# Mutating a minibinder against DNA polymerase III subunit chi

How does a small protein grip a site made largely of loops, where aromatic rings and prolines lie among charged groups? Covering the nonpolar parts sheds water, but burying an unpaired charge is costly. The target here is the chi subunit of DNA polymerase III from Cellvibrionales, and the binder has 84 residues. Every structure and effect on binding below is a computed estimate, not a measurement.

Target: MTKIDFLSSNESDHEARLRLACRVAQKALRSGADVFIACADDTQQAQLSPLLWSFEPESFLPHRALHEDTPAPITLGTAADCGEHHDLLINLCAEVPQYFSRFERLFELVVQVPEVLASTRANWSYYKSRGYPLDFKTI

Starting binder: MPAFEIERVASDTLPLASGETLTASLKLVRDKKRGPWLWLKYMVDGEVFVLPPTGEPVTEAEIRAAIEALPDPAREAKRLLDAQ

Folding the sequences together gives this model.
Amino acid sequence: MTKIDFLSSNESDHEARLRLACRVAQKALRSGADVFIACADDTQQAQLSPLLWSFEPESFLPHRALHEDTPAPITLGTAADCGEHHDLLINLCAEVPQYFSRFERLFELVVQVPEVLASTRANWSYYKSRGYPLDFKTI
Amino acid sequence: MPAFEIERVASDTLPLASGETLTASLKLVRDKKRGPWLWLKYMVDGEVFVLPPTGEPVTEAEIRAAIEALPDPAREAKRLLDAQ
């Protein structure tokens, strides 16, 4: 059964959420996880990719878009298609992706932006109503 | 058994004649299914360029030989940039 973690930041902007996604992905890569990031749309994916490349001054987080042929430990996709991925999901979509239960672990990322607060609260209720184990941390 | 292992191989900087600084980072990504891949990122004046691996996967020994032949990622990045 998918283990679901909600990570909450006191920051109040969308870019802070993307930076949080980078930190979660970095930690996951240190443990050798195969990371899939469900982006809300092409615009968010285009904003996230440069942050992954420039995450630290002399470091980067190798990644690819789902349909690119280059192998990478991080894959960026959408709520519609996760390909063959099933290890670690980072959800940046407003809704729960239909494929979420395929994954061993799922992260929901919360920042103090009204629409993100509303959508992540709705997703919490969704998981809880279906009996998923939930964990919540403020960082 | 991790699906990927990542090794930070090298990083350095190279001052350019223009006054700009080129920063380069080289990582080895070991994919359990497809073998090792060598990734090169470089950055000039805040703009990022990436040269992901192309072609067929190679053996561990071949990757180690390539790393030993390329001890200076910023110099290699400048060579590729100049070739454009």

Each candidate mutates the baseline, the best binder so far, and is compared with it. The starting binder has no reliable placement on the target, so its contacts are unknown.

## 1. Phe4Arg

What happens when an aromatic ring in the binder's first strand, with no established partner, becomes a long cation?

Result: Predicted affinity is lower. The placement stays uncertain, though the position may prefer a nonpolar side chain.

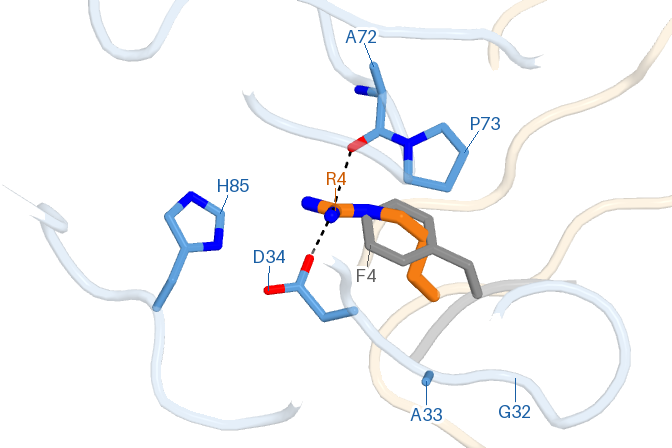
Phe4Arg near target Gly32, Asp34 and Pro73, with the old side chain gray, the new one orange and target residues blue. Dashes in these pictures mark polar contacts in a single prediction; the description keeps to bonds found in a majority of the models.

## 2. Lys27Gln

Lys27, in the second strand, has no known contacts. How does a neutral amide compare?

Result: The candidate is predicted to bind worse. With neither version reliably docked, the cause is unclear.

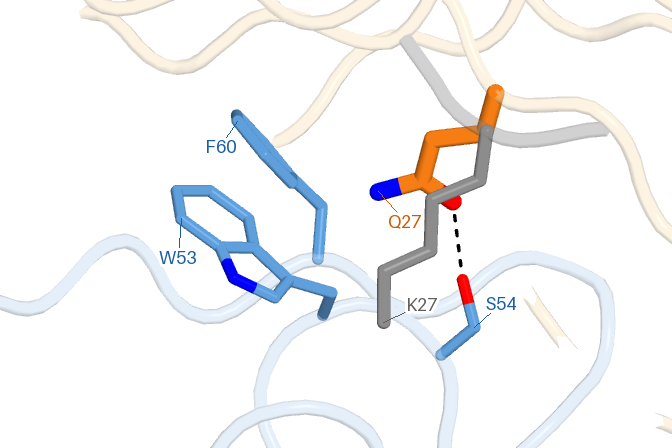
Lys27Gln near target Trp53 and Phe60, with the old binder overlaid on the new pose.

## 3. Lys27Glu/Arg34Gln/Val48Arg

What follows from reversing a charge in the second strand, removing one in the third and adding one in the fourth, all at positions without assigned partners?

Result: Predicted binding is reduced. No dependable pose emerges, and no single mutation can be blamed.

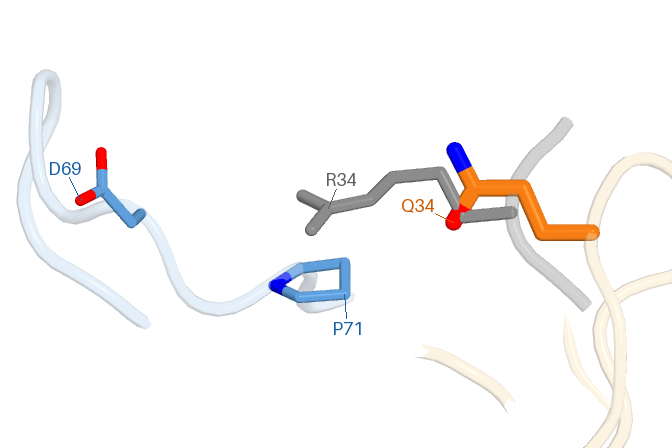
Arg34Gln near target Asp69 and Pro71.

## 4. Lys41Ser

The contacts of Lys41, in the third strand, are undetermined. How does a short hydroxyl side chain fare there?

Result: The binder is predicted to bind more weakly and remains unplaced. Lysine's reach or charge may matter.

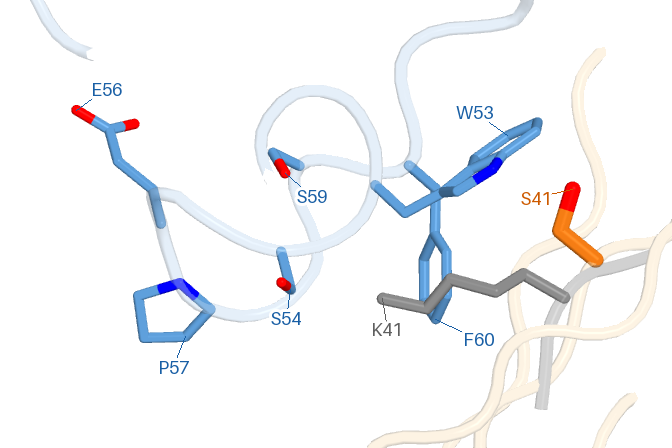
Lys41Ser near target Trp53, Ser54 and Phe60.

## 5. Lys27Ser

Does the same shortening suit Lys27, whose partners are equally unknown?

Result: Predicted affinity drops, again without a trustworthy pose. Both neutral polar replacements trail lysine, perhaps because they offer less hydrocarbon surface.

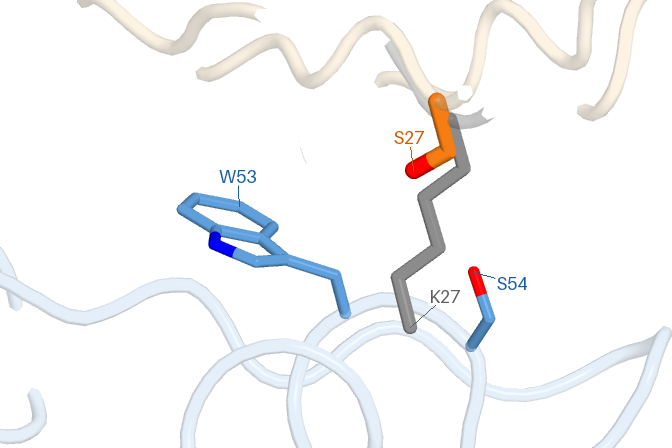
Lys27Ser near target Trp53 and Ser54, with the old binder overlaid.

## 6. Arg30Ala

What does trimming a second-strand arginine, with no identified contacts, to a methyl group do?

Result: Predicted binding is essentially unchanged, and the baseline stays. The docking is still unresolved, but this side chain seems to contribute little.

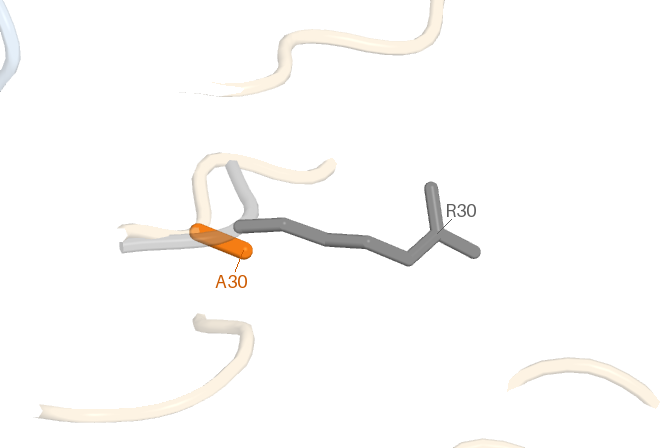
Arg30Ala, with no target residue close enough to draw.

## 7. Trp39Met

Trp39 lies in the third strand, its contacts unsettled. Can a flexible thioether stand in for its rigid rings?

Result: The candidate is predicted to bind worse. No firm pose explains this, although methionine offers less flat surface for packing.

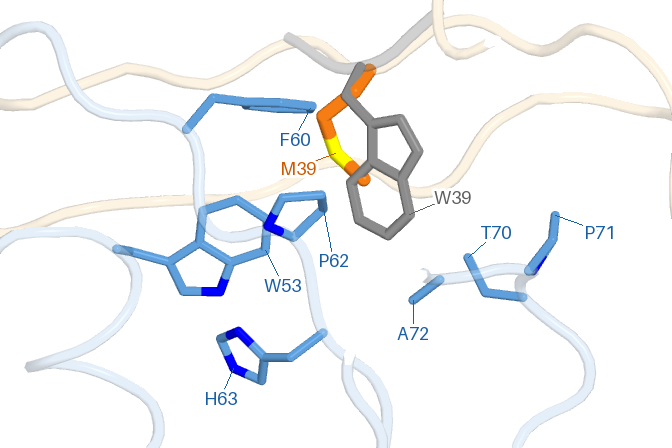
Trp39Met near target Trp53, Phe60 and Pro62.

## 8. Asp31Asn

Asp31, in the second strand, has no known partner. What if it keeps its shape but loses its charge?

Result: Predicted affinity is lower. The placement remains too uncertain to suggest why.

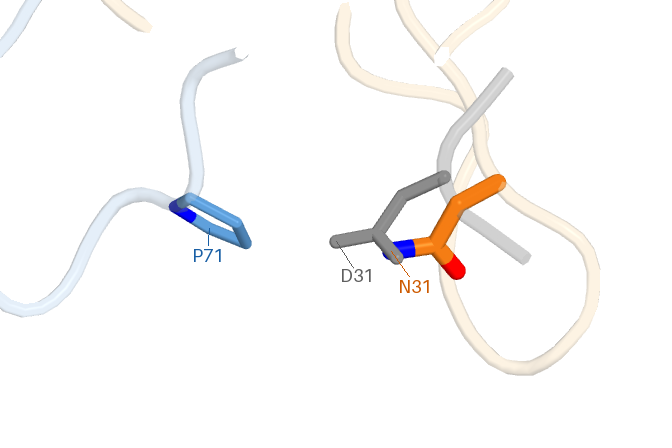
Asp31Asn near target Pro71.

## 9. Val50Asp

How does a carboxylate do in place of Val50, a fourth-strand residue without assigned contacts?

Result: Predicted binding is reduced, with the pose still in doubt. Aspartate suits strands poorly and is costly to bury, and either could contribute.

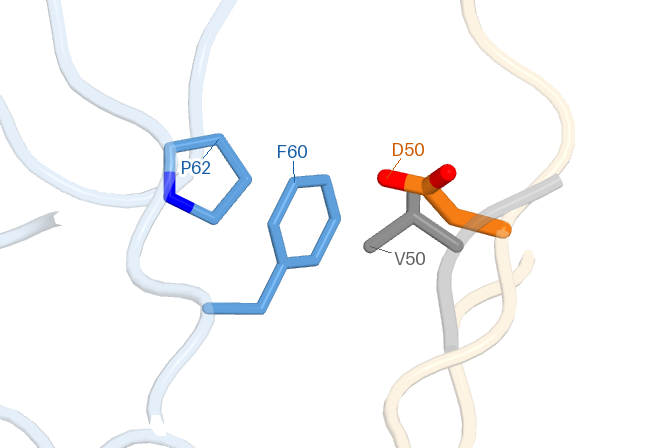
Val50Asp near target Phe60 and Pro62, with the old binder overlaid.

## 10. Arg34Val

What if Arg34, with no established contacts in the third strand, becomes small and nonpolar?

Result: Predicted affinity is about the same, so the baseline is kept. In this poorly placed binder, the charge appears dispensable.

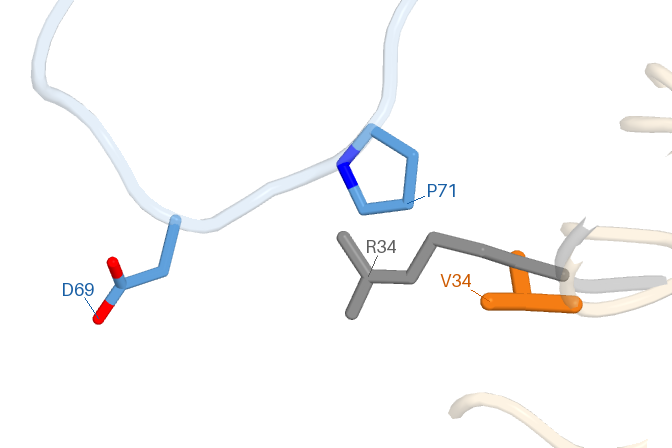
Arg34Val near target Asp69 and Pro71.

## 11. Thr23Ile/Lys41Glu/Met43Ile

None of these second- and third-strand residues has a known partner. How do two branched hydrocarbons and a charge reversal act together?

Result: The combination is predicted to bind more weakly and has no reliable pose. Losing Lys41 may contribute, as with serine, but is not isolated here.

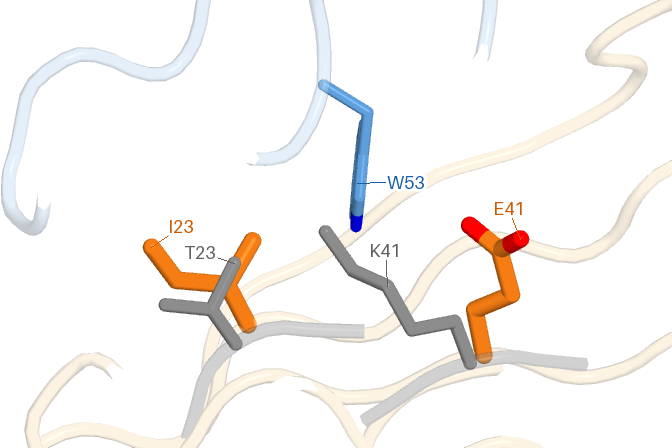
Lys41Glu and Thr23Ile with target Trp53, the old binder overlaid.

## 12. Lys27Leu/Asp31Leu/Val48Trp

What comes of replacing two second-strand charges with leucine and enlarging a fourth-strand valine, all with undetermined contacts?

Result: Predicted affinity is lower, and the docking stays unsettled. Extra hydrophobic bulk is evidently not enough, though the individual effects cannot be separated.

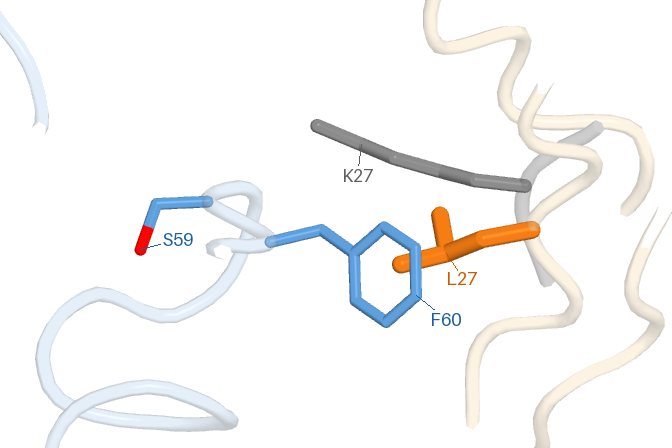
Lys27Leu near target Ser59 and Phe60, with the old binder overlaid.

## 13. Ser11Lys

Does a positive charge matter at Ser11, a first-strand position with no identified partner?

Result: Predicted binding barely changes, and no clear pose appears. The starting sequence remains the baseline.

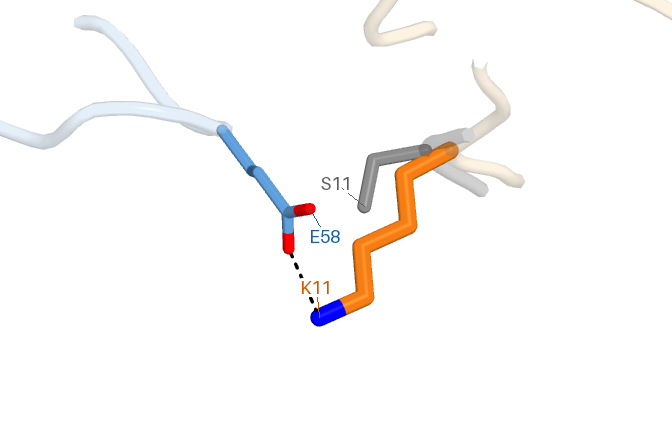
Ser11Lys near target Glu58.

## 14. Ile6Val

Ile6, also in the first strand, has no assigned contacts. What does removing one carbon do?

Result: Predicted affinity is much higher, and this candidate becomes the baseline. The binder now has a definable pose, in which Val6 just grazes target Leu29 and Pro73. Such light contact does not explain so large a gain. Possibly the smaller side chain lets the strand settle against the target while keeping the branching that favors strands.

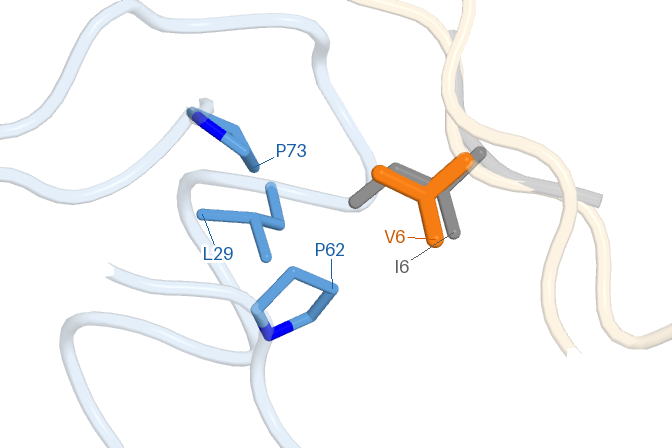
Ile6Val near target Leu29, Pro62 and Pro73.

## 15. Phe4Leu

In the baseline, binder Phe4 rests against target Asp34, Ala72 and Pro73, and its backbone hydrogen-bonds to that of target Gly32. How does a smaller, aliphatic side chain compare?

Result: The modelled interface improves, and Leu4 is carried forward. The binder shifts so that Leu4 lies against target Leu29 and Pro73. Binder Val6 and Val29 now meet target Phe60, and binder Lys33 hydrogen-bonds to the target's Gly32 backbone. In exchange, binder Pro2, Ala3 and residue 4 lose their links to Gly32, and binder Thr23 leaves target Glu58.

The gain probably comes from better nonpolar packing across the sheet. With the earlier arginine result, this suggests that position 4 prefers a compact hydrocarbon.

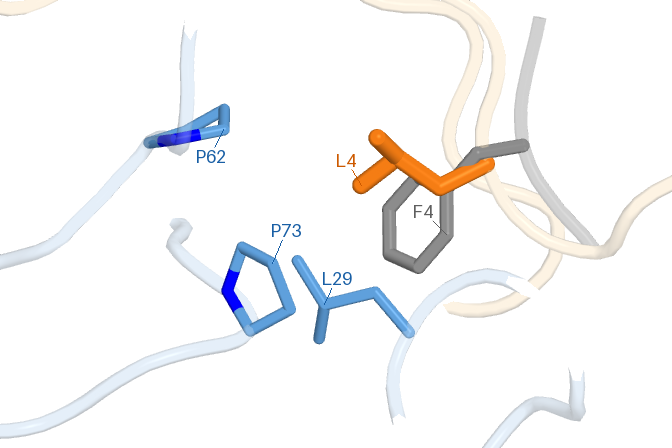
Phe4Leu near target Leu29, Pro62 and Pro73, with the old binder overlaid.

## 16. Ala3Gly

Ala3, in the loop before the binder's first strand, only brushes target Leu29, Arg30 and Gly32. What happens without its methyl group?

Result: The modelled interface deteriorates sharply, and Ala3 stays. Gly3 brushes the same residues, and binder Leu4 gains contact with target Pro62. Farther away, binder Lys33 loses its salt bridge to target Asp34, Lys41 its hydrogen bond to target Ser54, and Pro53 its packing on target Pro71. Glycine's flexibility may loosen the segment that positions the binder, since the local contacts alone do not account for the loss.

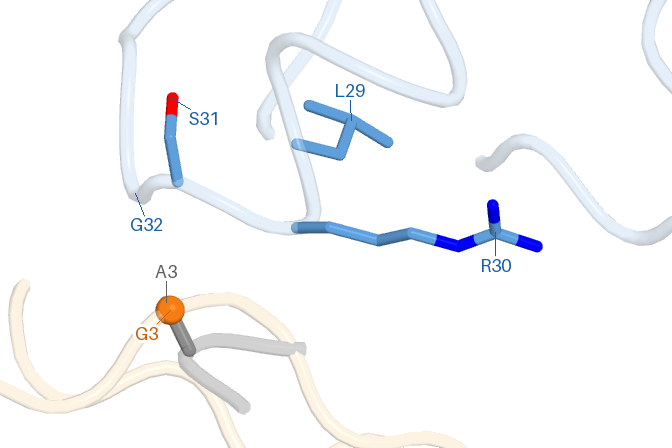
Ala3Gly near target Leu29, Arg30 and Gly32.

## 17. Leu4Val/Lys27Tyr/Phe49Met

Binder Leu4 contacts target Leu29 and Pro73, Lys27 lies against target Phe60, and Phe49, in the fourth strand, has no persistent partner. What is the effect of shortening the first, making the second aromatic and making the third flexible?

Result: The candidate is predicted to bind more tightly, and all three mutations are kept. Val4 retains both contacts and adds a backbone hydrogen bond to target Leu29. Tyr27 lies against target Phe60, Met49 still has no persistent partner, and binder Lys41 gains packing on target Trp53. Valine may steady the strand, and tyrosine may cover Phe60 more broadly than lysine does, but neither effect is isolated.

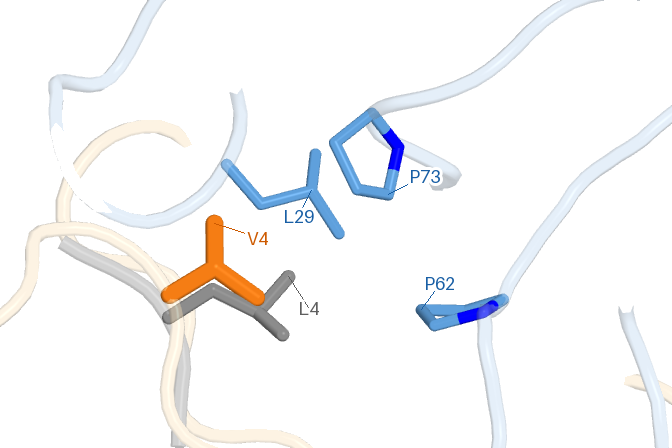
Leu4Val near target Leu29, Pro62 and Pro73.

## What this target wants

The best design carries Phe4Val/Ile6Val/Lys27Tyr/Phe49Met relative to the start. It is predicted to bind far better, with a confidently modelled interface.

Final binder: MPAVEVERVASDTLPLASGETLTASLYLVRDKKRGPWLWLKYMVDGEVMVLPPTGEPVTEAEIRAAIEALPDPAREAKRLLDAQ

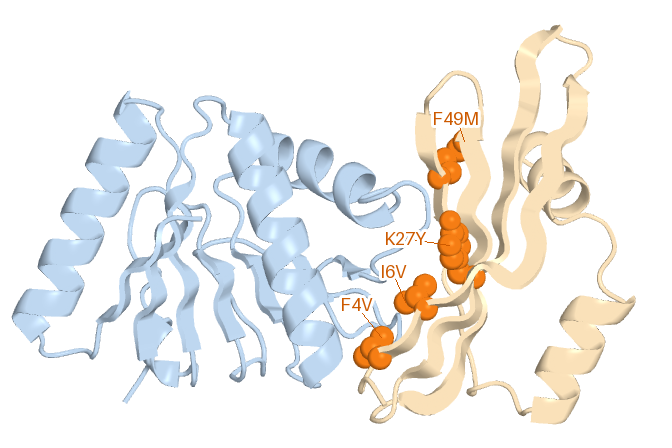
The final complex, with the target pale blue, the binder pale orange and the mutated side chains as orange spheres.

The predictions favor a largely nonpolar sheet face over target Trp53, Phe60 and Pro62. Binder Trp39 spans all three, while Val6, Tyr27 and Val29 meet Phe60, and Val48 and Val50 meet Trp53. Binder Trp37, Pro52 and Pro53 cover target Thr70 and Pro71.

At the sheet's edge, the models favor compact aliphatic residues at binder positions 4 and 6, and alanine over glycine at 3. The backbones of binder Ala3 and Val4 hydrogen-bond to those of target Arg30 and Leu29, respectively.

Long cations supply the polar links. Binder Lys41 lies along target Trp53 and Phe60 while hydrogen-bonding to Ser54 and the Trp53 backbone, and binder Lys33 pairs with target Asp34 and Asp87. Binder Arg34 also pairs with that Asp34, although replacing it makes little difference in the starting design.

The predictions argue most strongly against glycine at position 3. With less structural support, they also disfavor arginine at 4, aspartate at 50, neutral polar glutamine or serine at 27, asparagine at 31, and shrinking Trp39 or Lys41.